Interviewer: The target is a bacterial membrane protein, or possibly one domain of it: MFINKFMTKDVVTVNVNDDIVHAKRLMVRYRIRHLPVTQPDRVLIGIITDRDIRSAMPSSVGRNQGPTDDETDTATGILVQDIMTKDPVSISLASTIQDALLLVEKTRVGAFPVVDEHFKVVGIVSDRDLLNAFIDVLGIKEPGALLGVVIDEKPEEIENIVHAIITENIAFGSILVYRGWRPGKEAVFPYLFAKNVTHLKQKLTNMGYDVLDPIEWYAERAA

The starting design is a 63-residue minibinder: MTLKEDIEYAKKIAKRIAKKYSKKNGSYKDPKSYEIYVEIFDKAIFVFFYQNGKRVFALIIIS

Co-folded model of the target and the binder:
Amino acid sequence: MFINKFMTKDVVTVNVNDDIVHAKRLMVRYRIRHLPVTQPDRVLIGIITDRDIRSAMPSSVGRNQGPTDDETDTATGILVQDIMTKDPVSISLASTIQDALLLVEKTRVGAFPVVDEHFKVVGIVSDRDLLNAFIDVLGIKEPGALLGVVIDEKPEEIENIVHAIITENIAFGSILVYRGWRPGKEAVFPYLFAKNVTHLKQKLTNMGYDVLDPIEWYAERAA
Amino acid sequence: MTLKEDIEYAKKIAKRIAKKYSKKNGSYKDPKSYEIYVEIFDKAIFVFFYQNGKRVFALIIIS
Repeated sequence: MFINKFMTKDVVTVNVNDDIVHAKRLMVRYRIRHLPVTQPDRVLIGIITDRDIRSAMPSSVGRNQGPTDDETDTATGILVQDIMTKDPVSISLASTIQDALLLVEKTRVGAFPVVDEHFKVVGIVSDRDLLNAFIDVLGIKEPGALLGVVIDEKPEEIENIVHAIITENIAFGSILVYRGWRPGKEAVFPYLFAKNVTHLKQKLTNMGYDVLDPIEWYAERAA
Repeated sequence: MTLKEDIEYAKKIAKRIAKKYSKKNGSYKDPKSYEIYVEIFDKAIFVFFYQNGKRVFALIIIS
């Protein structure tokens, strides 16, 4: 899945010379926690977060003035460039969901600006966007049943499981293969678009496969 | 097993699944029209199956 399929395209940005009160106002208005910081030509140079602004403004002065938008517009003299993360982690428009997941694992950041070949901001990818993309990859938005089947470490075994599903005329959204299940064994987890999988489970059992029960599966891992 | 070996393993399985799925699936128009995209990161291999520009299902292999 390419990143343009799940990124937020209508990205709100700020300029390096903006006051941090303006940046906070945008975050509140659009209900966002991350703002890419750009030059006037939209070239990415930083990222500012709600946490960055809170850390720069620990005072409760605005809270004592009563709640109006105008009270948060009082200039502080603190510019976005003064507190932003410079050289932020970004991702290419040509990237995939796998590239984004790896980048989250490596960097632990909650959102990435998406840039084109000219390093101009064209979008943003958040943890929410990645979660939704993964939900889509698994096909779990549609009602279904998850099976677990233990197999030997042989390619033909995966094909045998898929063949059994297809010959039962059962559609599926995804097939997860965990190759490290235990020594000499793999596990296959098809997500099936079916309400009743009893016949398939019996067929797989009759073929000699171990069909997992969630309780038994947990006990085997604990041993 | 190397990453290159894991990629070739995933491609081999994906081609066999696409062929079998095409022969058995009356819901899909053209058995020869499956587009298969392999995406790899760290310990996971993602294999996406498309037909007529729409994703049909995914195969995910974790080591």

Where does it sit?

Designer: Its third strand pairs with the target's strand through backbone hydrogen bonds to Gly173, Ile175 and Val177. Its helix lies along the target's helix from Pro155 to Ile166, and its second strand meets the target's Phe134 and Val137. Every structure and outcome here is computed, with none measured. Each mutant is compared with the reference, the best design so far.

Interviewer: What does Y21L/F41Y do? The binder's helical Tyr21 rests on the target's Ile166 and Phe172, and its loop residue Phe41 on Gln98, Leu101 and Leu102.

Designer: It ranks lower, with no reliable binding pose. A hydroxyl may be unwelcome beside those leucines, but the mutations cannot be separated here.

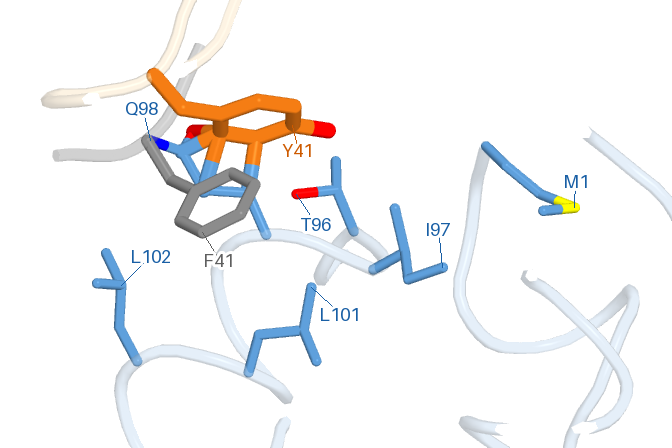
F41Y near the target's Gln98, Leu101 and Leu102, with the old side chain gray, the new one orange and target residues blue. These views use one predicted model apiece and draw its polar contacts as dashes; some don't hold up in repeat predictions, and the text doesn't count them.

Interviewer: And F46Y? Phe46, on the binder's second strand, packs against the target's Phe134 and Val137.

Designer: That is predicted to be harmful, and the placement becomes uncertain. Only a hydroxyl is added, so this greasy patch probably offers it no hydrogen-bond partner.

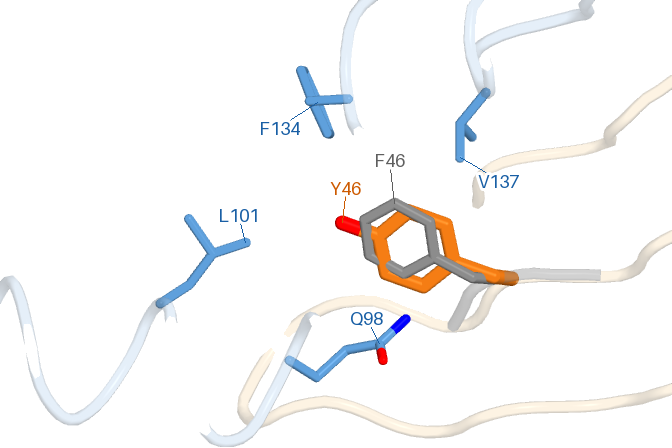
F46Y beside the target's Phe134 and Val137.

Interviewer: F46H/A58Y changes that phenylalanine along with the binder's Ala58, whose backbone pairs with the target's Gly173 and Ile175.

Designer: The mutant ranks far lower and has no convincing pose. Histidine brings polarity to the patch, while tyrosine may crowd the paired strands.

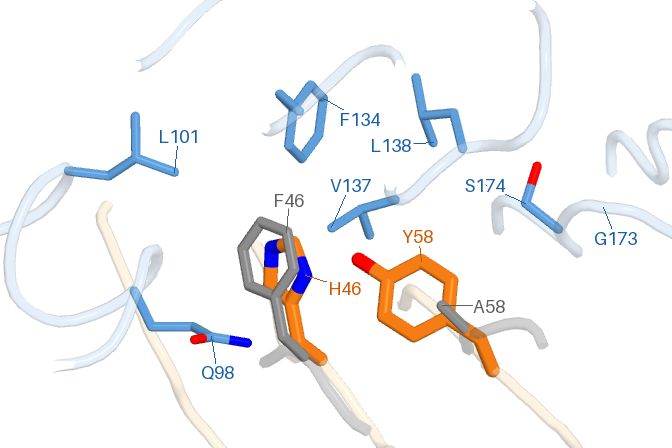
F46H/A58Y with the target's Phe134, Val137, Gly173 and Ser174.

Interviewer: How about F46K/I61V? Besides Phe46, it alters the binder's Ile61, which leans on the target's Arg179.

Designer: It is predicted to be very harmful, leaving no dependable interface. Burying a lysine's charge against Phe134 and Val137 would be costly, though the shorter valine could contribute.

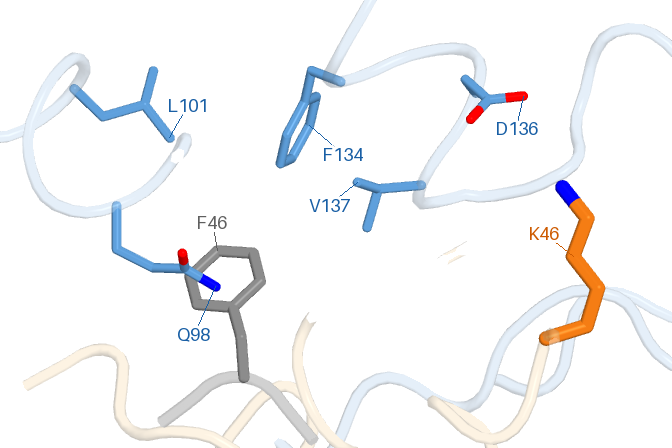
F46K, overlaid on the reference pose, near the target's Phe134 and Val137.

Interviewer: Y21A/I62K replaces Tyr21 and the binder's Ile62, which packs on the target's Leu176 and Tyr178 and pairs with the backbone of Val177 and Arg179.

Designer: This one ranks lower, without a trustworthy pose. Alanine offers little to cover Ile166 and Phe172, and lysine puts charge on a hydrophobic surface. Either could be responsible.

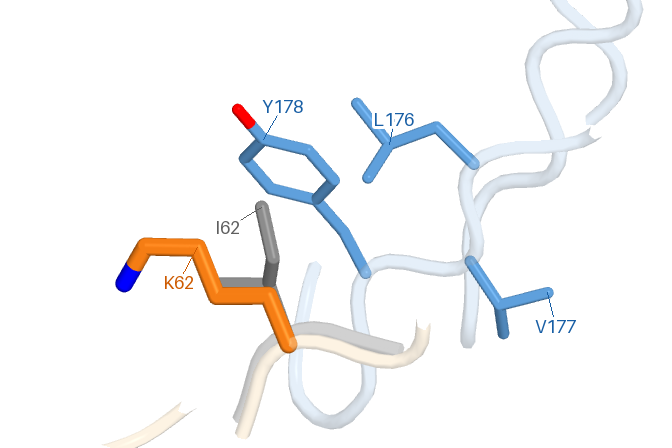
I62K beside the target's Leu176, Val177 and Tyr178.

Interviewer: What about F48L/L59N? The binder's Phe48 touches the target's Val137, and its Leu59 touches Ile175.

Designer: The pair is predicted to be harmful, and no clear binding mode emerges. Both mutations remove hydrophobic surface, and asparagine generally suits strands poorly, which may unsettle the pairing.

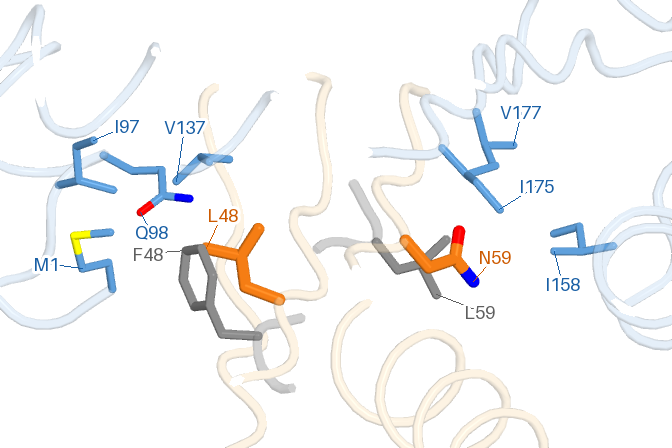
F48L/L59N with the target's Val137, Ile175 and Val177.

Interviewer: R55L/F57D/I61F is all on the binder's third strand. Arg55 forms a salt bridge with the target's Asp136 and hydrogen-bonds to the backbone there and at Val137. Phe57 lies on Phe172 and Gly173, and Ile61 on Arg179.

Designer: It ranks much lower, with no credible pose. Leucine cannot make arginine's polar bonds, and aspartate puts a charge beside the ring of Phe172. I cannot apportion the damage.

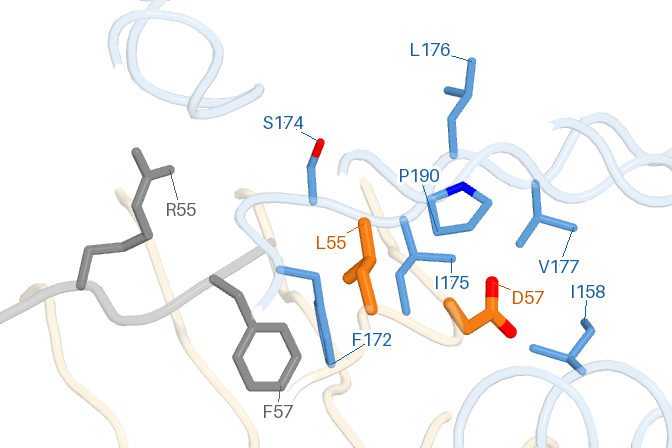
R55L/F57D, overlaid on the reference pose, with the target's Phe172, Ser174 and Ile175.

Interviewer: Y9F/F57D combines that aspartate with a change at the binder's Tyr9, which contacts the target's Pro155 and Arg179.

Designer: The mutant is predicted to be very harmful, and its position is unresolved. F57D is the likelier culprit, being chemically drastic and shared with the previous mutant, but it never appears alone.

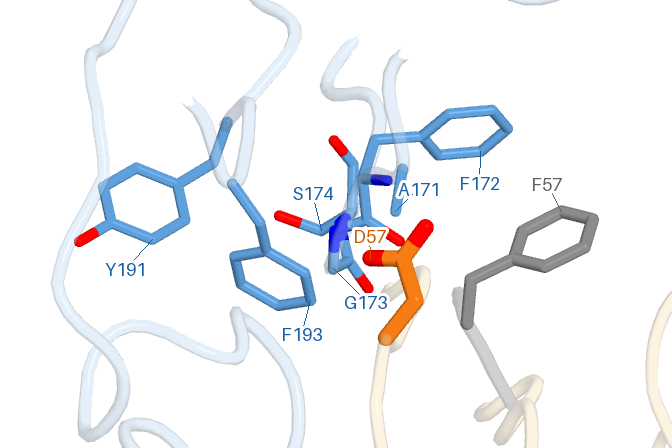
F57D, overlaid on the reference pose, near the target's Phe172 and Gly173.

Interviewer: What happens with F46H by itself, at the contact with Phe134 and Val137?

Designer: It ranks lower, again lacking a firm pose. As with tyrosine, a ring bearing polar atoms seems unsuitable here. The drop is smaller than with F46H/A58Y, suggesting that A58Y adds its own cost.

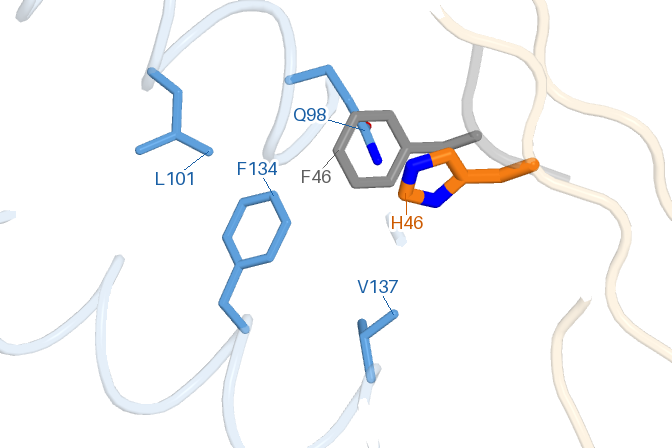
F46H beside the target's Phe134 and Val137.

Interviewer: K20Q/N25Y is on the binder's helix. Lys20 only brushes the target's Glu159, His163 and Ile166, and Asn25 has no consistent contact.

Designer: This is predicted to be helpful and becomes the reference. Gln20 packs against His163, while Tyr25 grazes Ile166, Asn169 and Ile170. Neutral glutamine may suit the histidine better than lysine does, though either mutation could supply the gain.

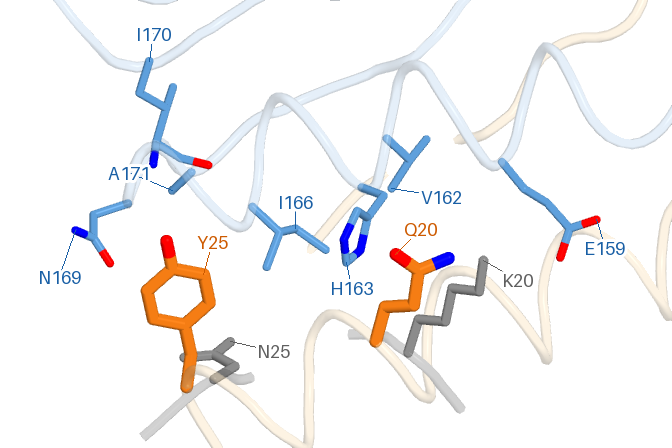
K20Q/N25Y with the target's His163, Ile166, Asn169 and Ile170.

Interviewer: And K24N/A58Q/I61V? The binder's Lys24 packs on the target's Ile166 and hydrogen-bonds to Asn169. Ala58 touches Val137 besides pairing with the strand, and Ile61 meets Val177 and Arg179.

Designer: It ranks lower. Asn24 keeps Ile166 but loses Asn169, and Val61 keeps Arg179 but loses Val177. Gln58 touches Ser174 and bonds to the backbone of Val137 and Gly173, while the binder's Arg55 trades its bond to Val137 for a salt bridge with Asp136. The new contacts, including some along the helix, apparently do not repay the losses.

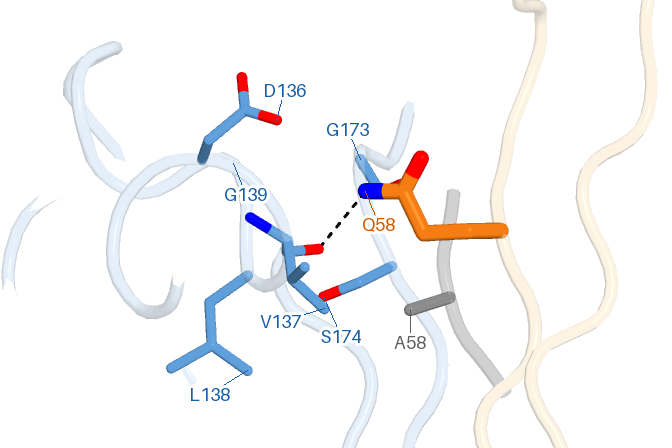
A58Q with the target's Val137, Gly173 and Ser174.

Interviewer: What of S63D? The binder's terminal serine makes only slight contact with the target's Arg179.

Designer: The mutant ranks higher and takes over as the reference. Asp63 forms a salt bridge with Arg179. As this is the only mutation, complementary charge is the likely explanation.

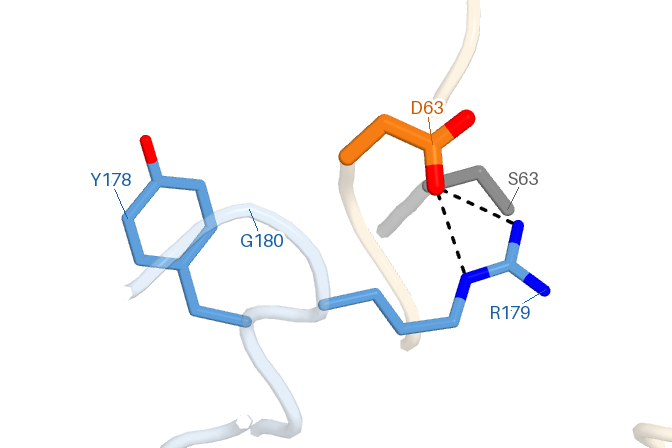
S63D beside the target's Tyr178, Arg179 and Gly180.

Interviewer: Then comes K12E/Y21L/I36F. The binder's Lys12 and Ile36 have no steady target contact, and Tyr21 now rests on Phe172.

Designer: The combination is predicted to be helpful, so it is the new reference. Glu12 reaches Pro155, Leu21 just skims Ile166, and Phe36 stays off the interface. The binder's Tyr9 gains Arg179 and a hydrogen bond to Glu186, though other contacts go, including that of its Ile17 with Phe172. These shifts give no clear explanation. Leucine is evidently acceptable at 21 here, which casts suspicion on F41Y in the first mutant.

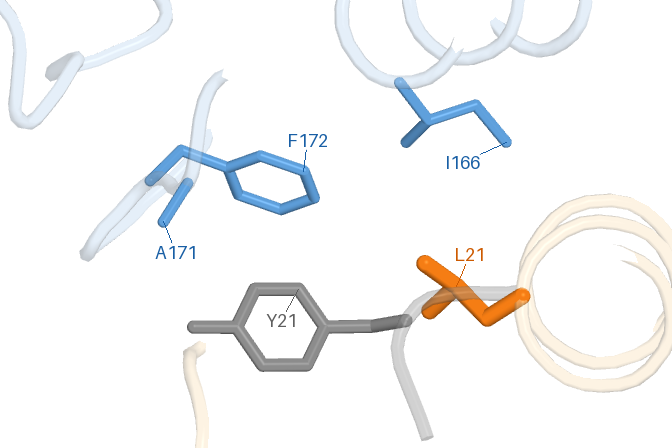
Y21L near the target's Ile166, Ala171 and Phe172.

Interviewer: Consider D6L/A58Q/I60V. The binder's Asp6 has a salt bridge with the target's Arg179. Ala58 and Ile60 both pair with the target's strand, and Ile60 packs on Leu176.

Designer: That ranks far lower. Leu6 scarcely reaches Arg179, and Gln58 touches Val137 but loses the backbone bond to Gly173. Val60 retains its contacts. The binder's Gln20 and Arg55 also lose hydrogen bonds to Glu159 and Asp136. The missing salt bridge and frayed pairing plausibly both matter.

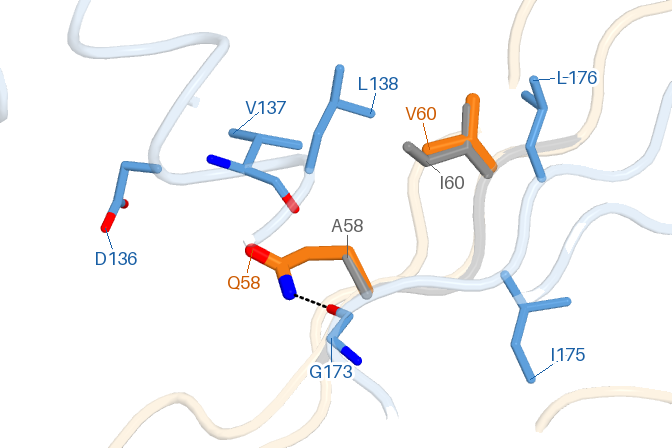
A58Q/I60V with the target's Val137, Gly173, Ile175 and Leu176.

Interviewer: And F46V/F49A? In the reference, Phe46 packs on the target's Val137, while the binder's Phe49 has no stable contact with the target.

Designer: This ranks higher and is carried forward. Val46 keeps Val137, and Ala49 stays clear of the target. The binder's Ile17 regains Phe172 and Leu21 settles on Ile166 and Phe172, while Tyr9 gives up Arg179 and Glu186. Unlike tyrosine, histidine and lysine, valine is wholly nonpolar, so that property seems to matter more at 46 than a ring does. F49A may share the credit.

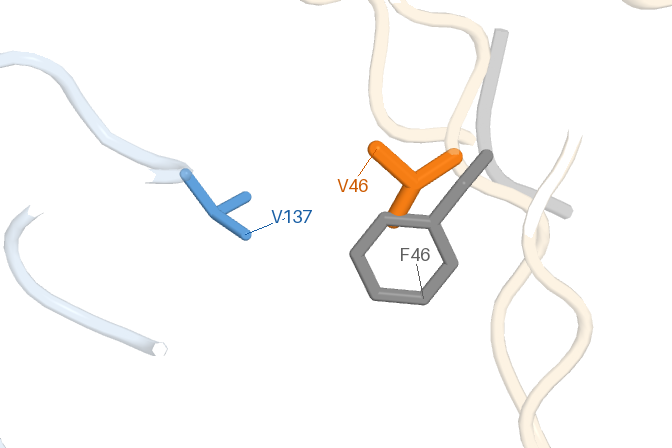
F46V beside the target's Val137.

Interviewer: Which design is best overall?

Designer: That last mutant, carrying K12E/K20Q/Y21L/N25Y/I36F/F46V/F49A/S63D. It ranks far higher than the start, with a confidently predicted interface: MTLKEDIEYAKEIAKRIAKQLSKKYGSYKDPKSYEFYVEIFDKAIVVFAYQNGKRVFALIIID

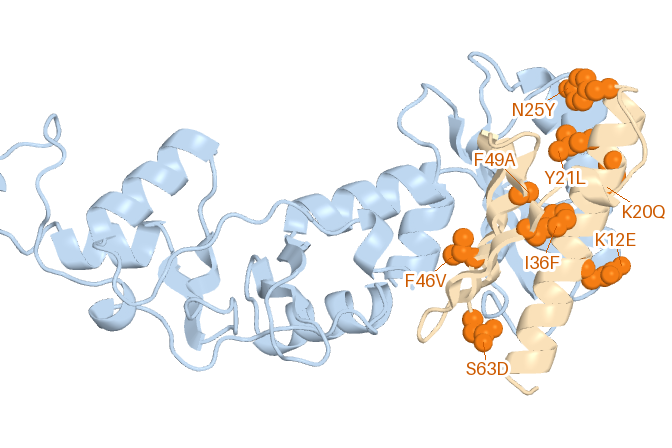
The final complex, with the target pale blue, the binder pale orange and side chains that differ from the start as orange spheres.

Interviewer: What does this target want from a binder?

Designer: The predictions favor a strand whose backbone pairs with the target at binder positions 58, 60 and 62, with small alanine at 58. Hydrophobic side chains at 57, 59, 60 and 62 cover the target's Phe172, Ile175, Leu176 and Tyr178. Nonpolar residues at 46 and 48 meet Val137, and Phe41 lies on Ile97 and Gln98. On the binder's helix, Ile13, Ile17 and Leu21 cover Ile158, Val162, Ile166 and Phe172.

Around that core, the models favor acids at 6 and 63 for the target's Arg179, Arg16 for Glu159, Gln20 for His163, Lys24 for Asn169 and Arg55 for the backbone of Asp136. They argue most clearly against polar groups at 46. More tentatively, since those mutations come in combinations, they disfavor charge at 57 or 62, larger residues at 58, and giving up the acid at 6.